# A nanobody against an archaeal DUF3303 protein

The target is a DUF3303 domain-containing protein from a Thermoprotei archaeon.

Target sequence: MLFVSIFRYPPENRDKLVERFRSYRRPEGVKVLGRYTLLGRHTIITIFDVEDVNALKKIVHHFSDLGTYEIYPAVPTEEAYEKIW

Starting nanobody, numbered sequentially along the chain: QVQLVESGGGLVQAGGSLRLSCAASERIVSDYAMGWFRQAPGKEREFVAAIRPFTGSTDYADSVKGRFTISRDNNKNTISLQMNSLKPEDTAVYYCAASDFVPDLRKEEYWAHWGQGTQVTVSS

Predicted structure:
Amino acid sequence: MLFVSIFRYPPENRDKLVERFRSYRRPEGVKVLGRYTLLGRHTIITIFDVEDVNALKKIVHHFSDLGTYEIYPAVPTEEAYEKIW
Amino acid sequence: QVQLVESGGGLVQAGGSLRLSCAASERIVSDYAMGWFRQAPGKEREFVAAIRPFTGSTDYADSVKGRFTISRDNNKNTISLQMNSLKPEDTAVYYCAASDFVPDLRKEEYWAHWGQGTQVTVSS
């Protein structure tokens, strides 16, 4: 199941965020399809493919004191308009 | 747990070639940063080469640029280091490393997972 994650952090938290990555370990069953920083926005966009949404919970709790997550379920556009019976 | 296992180390004459391989226990080679560091006796561990997740863009230490090539095989879930034109100063234990995110590829403290290392010895 695909999710689009938008993580926004205040500029003063950048160095703390970098330090926090030293203790971060990606949870089991999480694939990252793409990860992008919006230059000048202090924003990281990540495309997750996960089997269990509880894995995203671990990621959020690891970083959410440093910034704010918006997380949206997503599907490939090519599949979004197909009828499935 | 991510586990990394290096292979392909050995003894080689100066000017020779050697290919190191690193197998990962989980399918991470496409979406983790992957790299090689080395440590010679009495020296600190130093950056050798890295390959970035997704794009696969590479970075090299100046001392190995043009002689060493890092590559990845997503199907085999491995990375390799092709080492050509080897010099005695390349003698070291070579470590495979992996991390989900690395803000500075050249700094060992940002790398989360490490192999046990493989010895490379270049005789003159």

Nothing here was measured in a laboratory: every structure and every effect on binding is a model's prediction.

## The CDR loops and their target partners

Problem: Starting from this nanobody as the parent, what follows from isoleucine in place of Arg27 (CDR1) and serine in place of Phe101 (CDR3)?

Solution: The mutant underperforms badly in silico and cannot be placed reliably on the target. In the parent, Arg27 makes a backbone hydrogen bond with target Lys31, and Phe101 rests against target Phe21. Serine is probably too small and polar for that aromatic partner, though neither substitution is tested alone.

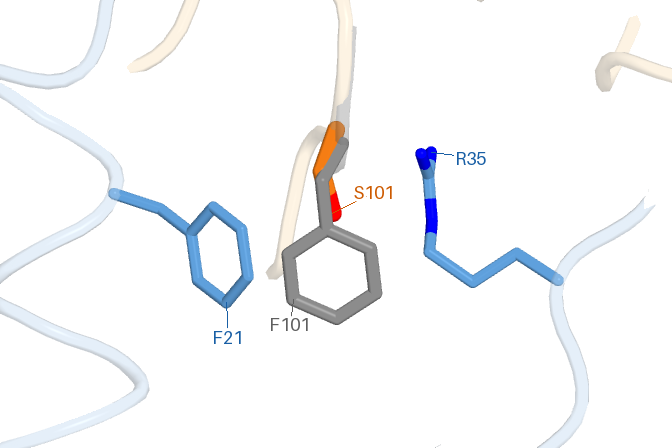
Serine in place of Phe101 near target Phe21 and Arg35, with the old side chain gray, the new one orange and target residues blue. In every panel, a dashed line is a polar contact in that particular model; the text counts only contacts that most of the models share.

Problem: What if serine in place of Phe101 comes with valine in place of Glu26 (CDR1) and leucine in place of Asp100 (CDR3)?

Solution: The combination is predicted to be very damaging, leaving the binding position uncertain. Valine removes a negative charge near target Glu28, but leucine cannot reproduce Asp100's salt bridges to target Arg26 and Arg35, and the Phe101 ring is missing again.

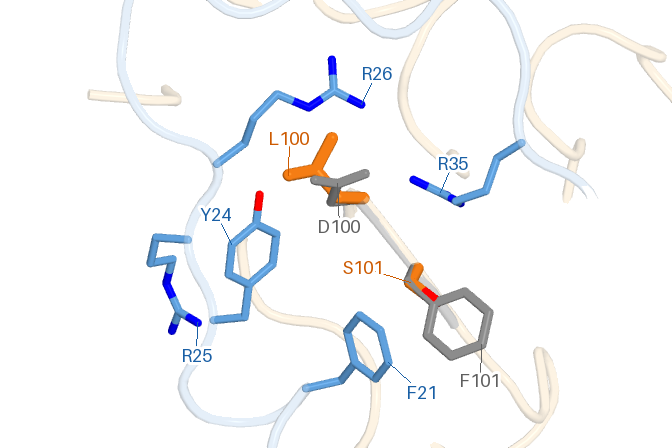
Leucine in place of Asp100 and serine in place of Phe101, overlaid on the earlier pose near target Phe21, Arg26 and Arg35.

Problem: How does CDR1 fare with serine in place of Arg27 and tryptophan in place of Tyr32?

Solution: This mutant comes out behind in the prediction. Serine keeps the backbone hydrogen bond with target Lys31, and tryptophan lies against target Arg26 as tyrosine does. Binder Gln1 and Glu26 lose touch with target Glu28, but the contacts offer no clear explanation.

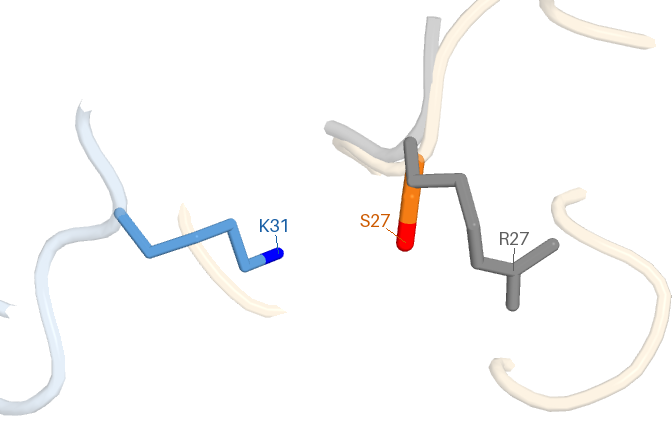
Serine in place of Arg27, beside target Lys31.

Problem: What happens in CDR3 with tryptophan in place of Asp100 and isoleucine in place of Tyr110?

Solution: The pair is expected to hurt greatly, and no dependable complex emerges. Tryptophan puts a bulky neutral ring where an acid pairs with two target arginines, while isoleucine removes the ring lying against target Arg22. Either could be responsible.

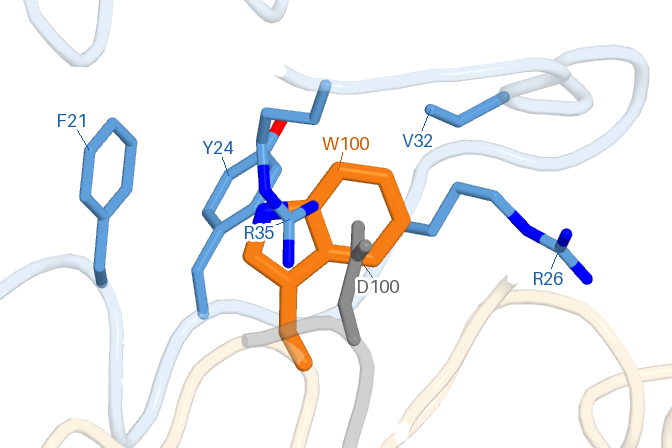
Tryptophan in place of Asp100, near target Tyr24, Arg26 and Arg35.

Problem: What about tyrosine in place of Asp31 (CDR1), glycine in place of Phe54 (CDR2) and isoleucine in place of Pro103 (CDR3)?

Solution: The mutant falls far behind in the prediction, with no trustworthy placement. In the parent, Asp31 forms salt bridges with target Arg26 and Lys31, Phe54 covers the target strand from Val32 to Arg35, and Pro103 meets target helix residue Val18. All three sites change at once.

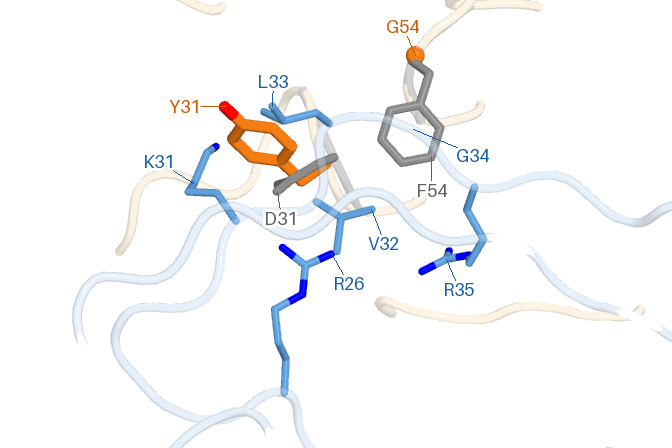
Tyrosine in place of Asp31 and glycine in place of Phe54, overlaid on the earlier pose near target Arg26 and Lys31 to Arg35.

Problem: What comes of proline in place of Phe54 and arginine in place of Tyr110?

Solution: Heavy damage is predicted. Proline gives up the broad strand contact and only grazes target Tyr36. Arginine gains a salt bridge with target Glu19 but brings positive charge close to target Arg22. Lost packing and repulsion plausibly outweigh the new bridge.

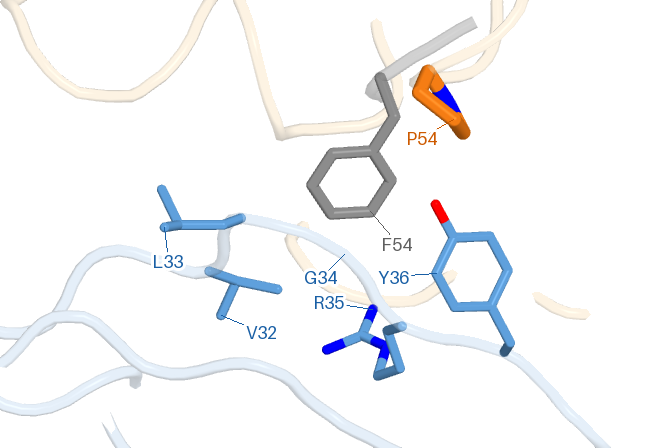
Proline in place of Phe54, along target Val32 to Tyr36.

## CDR1 and the surface around target Arg26

Problem: What does asparagine in place of Tyr32 do alone?

Solution: It underperforms by a wide margin in silico. The shorter, polar side chain hardly reaches target Arg26. Binder Arg27 also loses its hydrogen bond to target Lys31, and Asp31 its salt bridge there, suggesting that packing at position 32 steadies the loop.

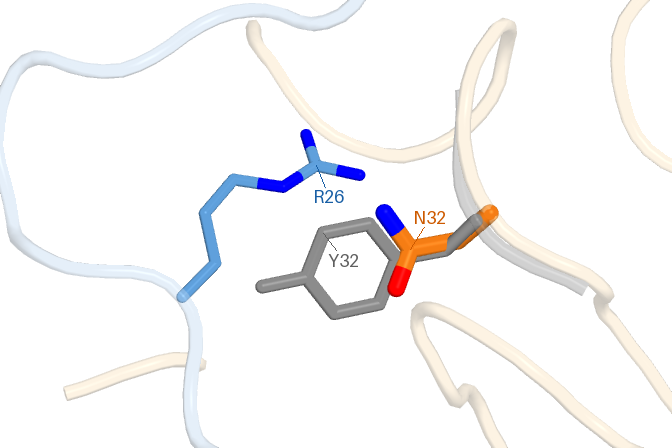
Asparagine in place of Tyr32, beside target Arg26.

Problem: How does the nanobody respond to glycine in place of Asp31 and isoleucine in place of Glu109 (CDR3)?

Solution: These substitutions are expected to hurt severely, and the model cannot settle on a complex. Glycine lacks the carboxylate that engages target Arg26, Lys31 and the Val32 backbone. Isoleucine removes another acid, beside target Arg22, so the blame may be shared.

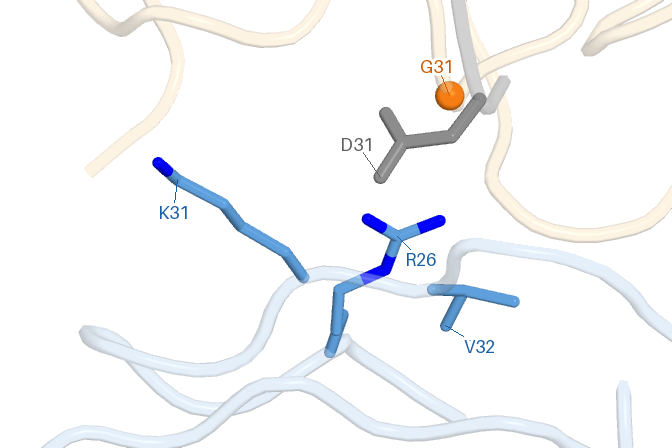
Glycine in place of Asp31, near target Arg26, Lys31 and Val32.

Problem: What about leucine in place of Asp31, with nothing else changed?

Solution: Leucine is predicted to be highly damaging, again leaving the placement unresolved. It resembles aspartate in shape but offers neither charge nor side-chain hydrogen bonding. This points to Asp31's polar contacts as an anchor.

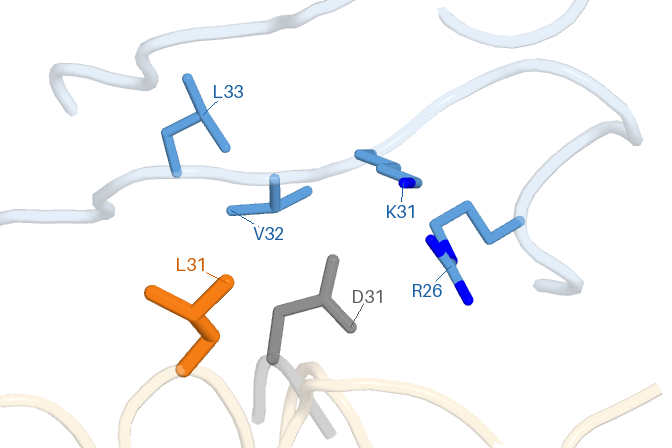
Leucine in place of Asp31, near target Arg26, Lys31 and Val32.

## Around target Arg25 and Lys31

Problem: What is the effect of asparagine in place of Ala112 in CDR3?

Solution: The mutant outperforms the parent in silico and takes over that role. Both residues sit against target loop residue Arg25, and binder Gln1 loses its hydrogen bond to target Glu28. An amide may suit this polar loop, but the contacts do not explain the gain.

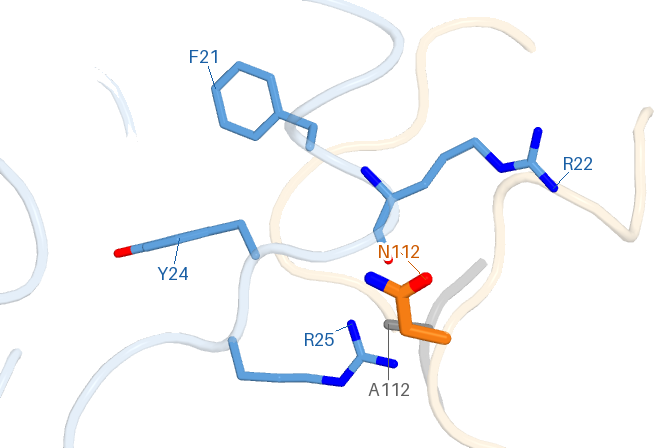
Asparagine in place of Ala112, near target Phe21, Arg22, Tyr24 and Arg25.

Problem: On this parent, what follows from serine in place of Arg27 and methionine in place of Tyr32?

Solution: The pair is predicted to be advantageous and is carried forward. Serine makes a backbone hydrogen bond with target Lys31, which this parent's Arg27 only brushes. Methionine maintains packing against target Arg26, so a ring seems unnecessary. Binder Phe101 gains target Val18, while Phe54's packing and Asp100's salt bridge with target Arg35 disappear. The earlier Ser27 mutant hints that methionine fits better than tryptophan, although its parent differs.

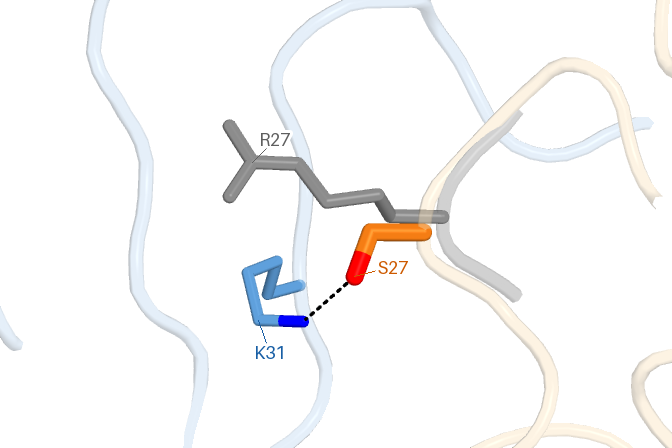
Serine in place of Arg27, next to target Lys31.

Problem: Does tyrosine in place of Arg106, in CDR3, matter?

Solution: It is predicted to be tolerated, without clear benefit, so the parent stays. Neither residue holds a lasting target contact. Elsewhere, binder Gln1 regains its hydrogen bond to target Glu28, and Glu109 loses one to target Arg22.

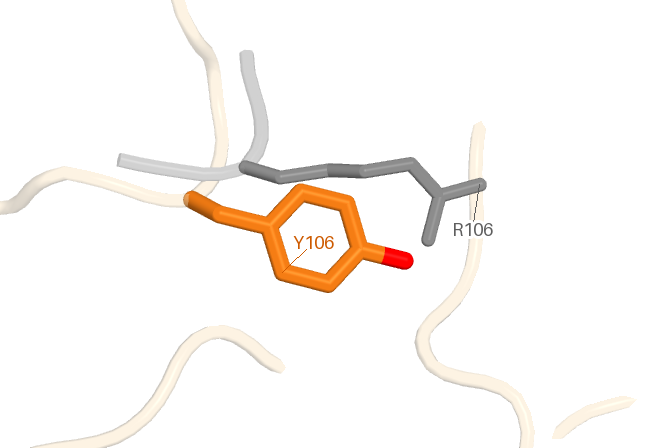
Tyrosine in place of Arg106, with no target residue close enough to draw.

Problem: What happens with aspartate in place of Ser30 (CDR1), tryptophan in place of Phe54 and glutamine in place of His113 (CDR3)?

Solution: This mutant comes out ahead in the prediction and becomes the parent. Where serine has no steady partner, Asp30 forms a salt bridge with target Lys31, as Asp31 now does too. The larger Trp54 extends the strand packing to target Arg35 and hydrogen bonds to the backbone of Val32 and Leu33. Gln113 settles against target Arg25, which histidine only skims, and Asn112 gains hydrogen bonds to target Arg22 and Arg25. Any of the three substitutions could contribute.

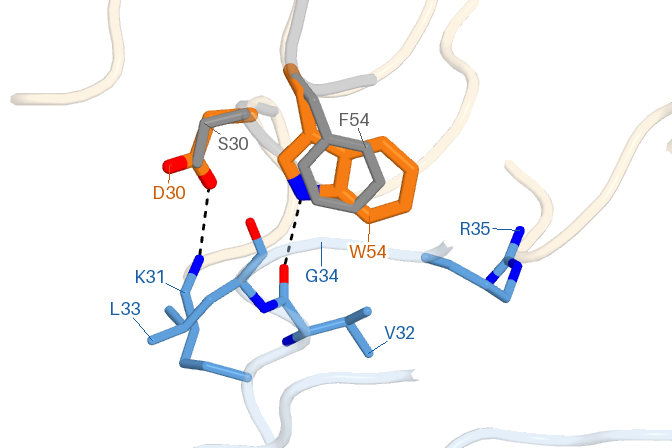
Tryptophan in place of Phe54 and aspartate in place of Ser30, along target Lys31 to Arg35.

## CDR3 and CDR1 across the target's helix and loop

Problem: How does the design fare with arginine in place of Ser27, glutamate in place of Asp100 and threonine in place of Asn112?

Solution: It underperforms in silico. Arg27 keeps the backbone bond with target Lys31, and Glu100 bridges both target Arg26 and Arg35. Threonine, however, loses asparagine's hydrogen bonds to the backbone of target Phe21, Arg22 and Tyr24, a plausible but unisolated cause.

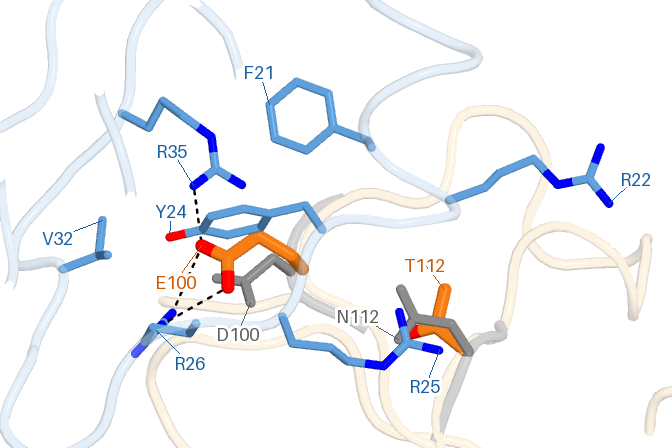
Glutamate in place of Asp100 and threonine in place of Asn112, near target Phe21, Arg22, Tyr24, Arg26 and Arg35.

Problem: What results from valine in place of Phe101 and glycine in place of Tyr110?

Solution: The prediction puts this mutant far behind. Valine touches target Phe21 and Arg35 but misses Val18, and glycine leaves target Arg22 without its ring partner. Binder Asp30's salt bridge and Glu109's hydrogen bond also go. Reduced coverage of the helix probably contributes.

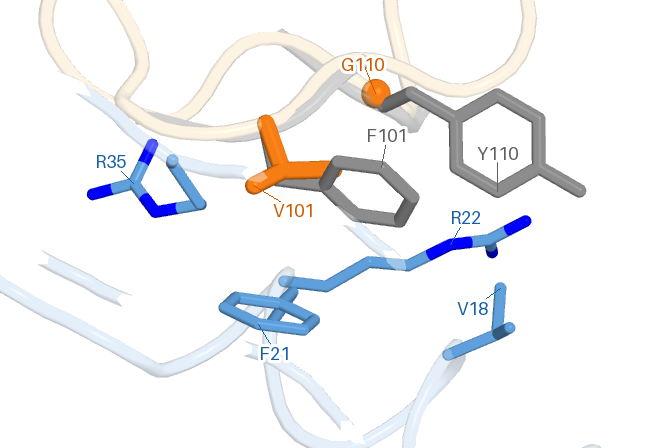
Valine in place of Phe101 and glycine in place of Tyr110, near target Val18, Phe21, Arg22 and Arg35.

Problem: What about glutamate in place of Asp31, tyrosine in place of Phe101 and phenylalanine in place of Tyr110?

Solution: Together they are expected to hurt. Glutamate retains both salt bridges, and the rings keep their partners on the target helix. Binder Asp30 loses its bridge to target Lys31 while Asp100 gains one to target Arg35, leaving the decline largely unexplained.

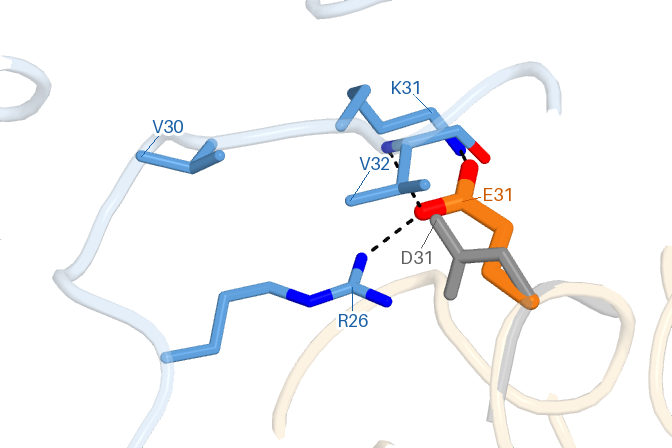
Glutamate in place of Asp31, near target Arg26, Lys31 and Val32.

Problem: What follows from glycine in place of Asp31 and threonine in place of Gln113?

Solution: The mutant underperforms sharply in silico. Glycine keeps only a backbone hydrogen bond with target Arg26, and threonine scarcely reaches target Arg25. Binder Ser27 and Asp30 release target Lys31, and Trp54 loses its hydrogen bond to target Val32, consistent with Asp31 supporting its neighbours.

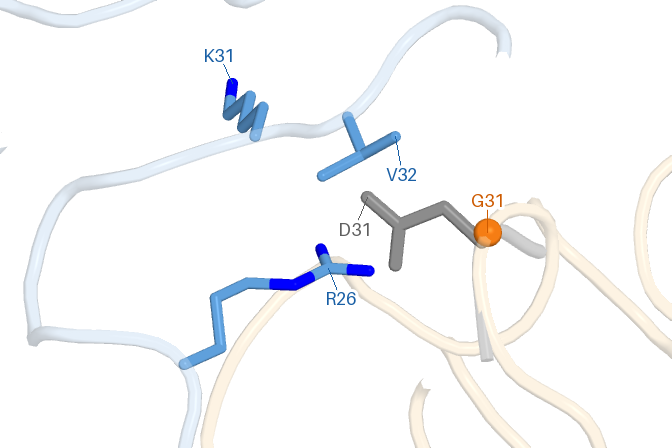
Glycine in place of Asp31, beside target Arg26, Lys31 and Val32.

## What this target wants from a binder

The best design carries Ser27, Asp30, Met32, Trp54, Asn112 and Gln113. It comes out far ahead of the starting nanobody in the prediction, with a confidently modelled interface.

Final sequence: QVQLVESGGGLVQAGGSLRLSCAASESIVDDMAMGWFRQAPGKEREFVAAIRPWTGSTDYADSVKGRFTISRDNNKNTISLQMNSLKPEDTAVYYCAASDFVPDLRKEEYWNQWGQGTQVTVSS

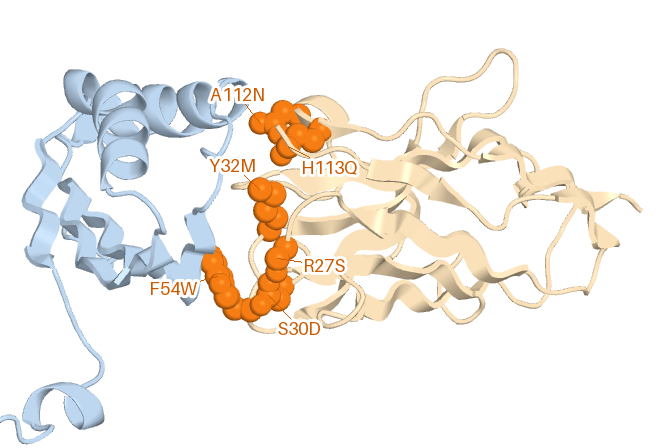
The final complex, with the target pale blue, the binder pale orange and side chains that differ from the start as orange spheres.

The predictions favor acids facing the target's basic residues: above all binder Asp31 against Arg26 and Lys31, supported by Asp100 and Asp30. They also favor methionine or tyrosine at binder position 32 against target Arg26, a large aromatic at 54 along the strand, and Phe101 and Tyr110 against the helix. Amides at 112 and 113 suit the loop around target Arg25.

The predictions argue against removing the charge at 31 or 100, shrinking the side chains at 32, 54, 101 or 110, and placing positive charge beside target Arg22. Only the preferences at 31, 32 and 112 have support from single substitutions; the rest are inferred from combinations.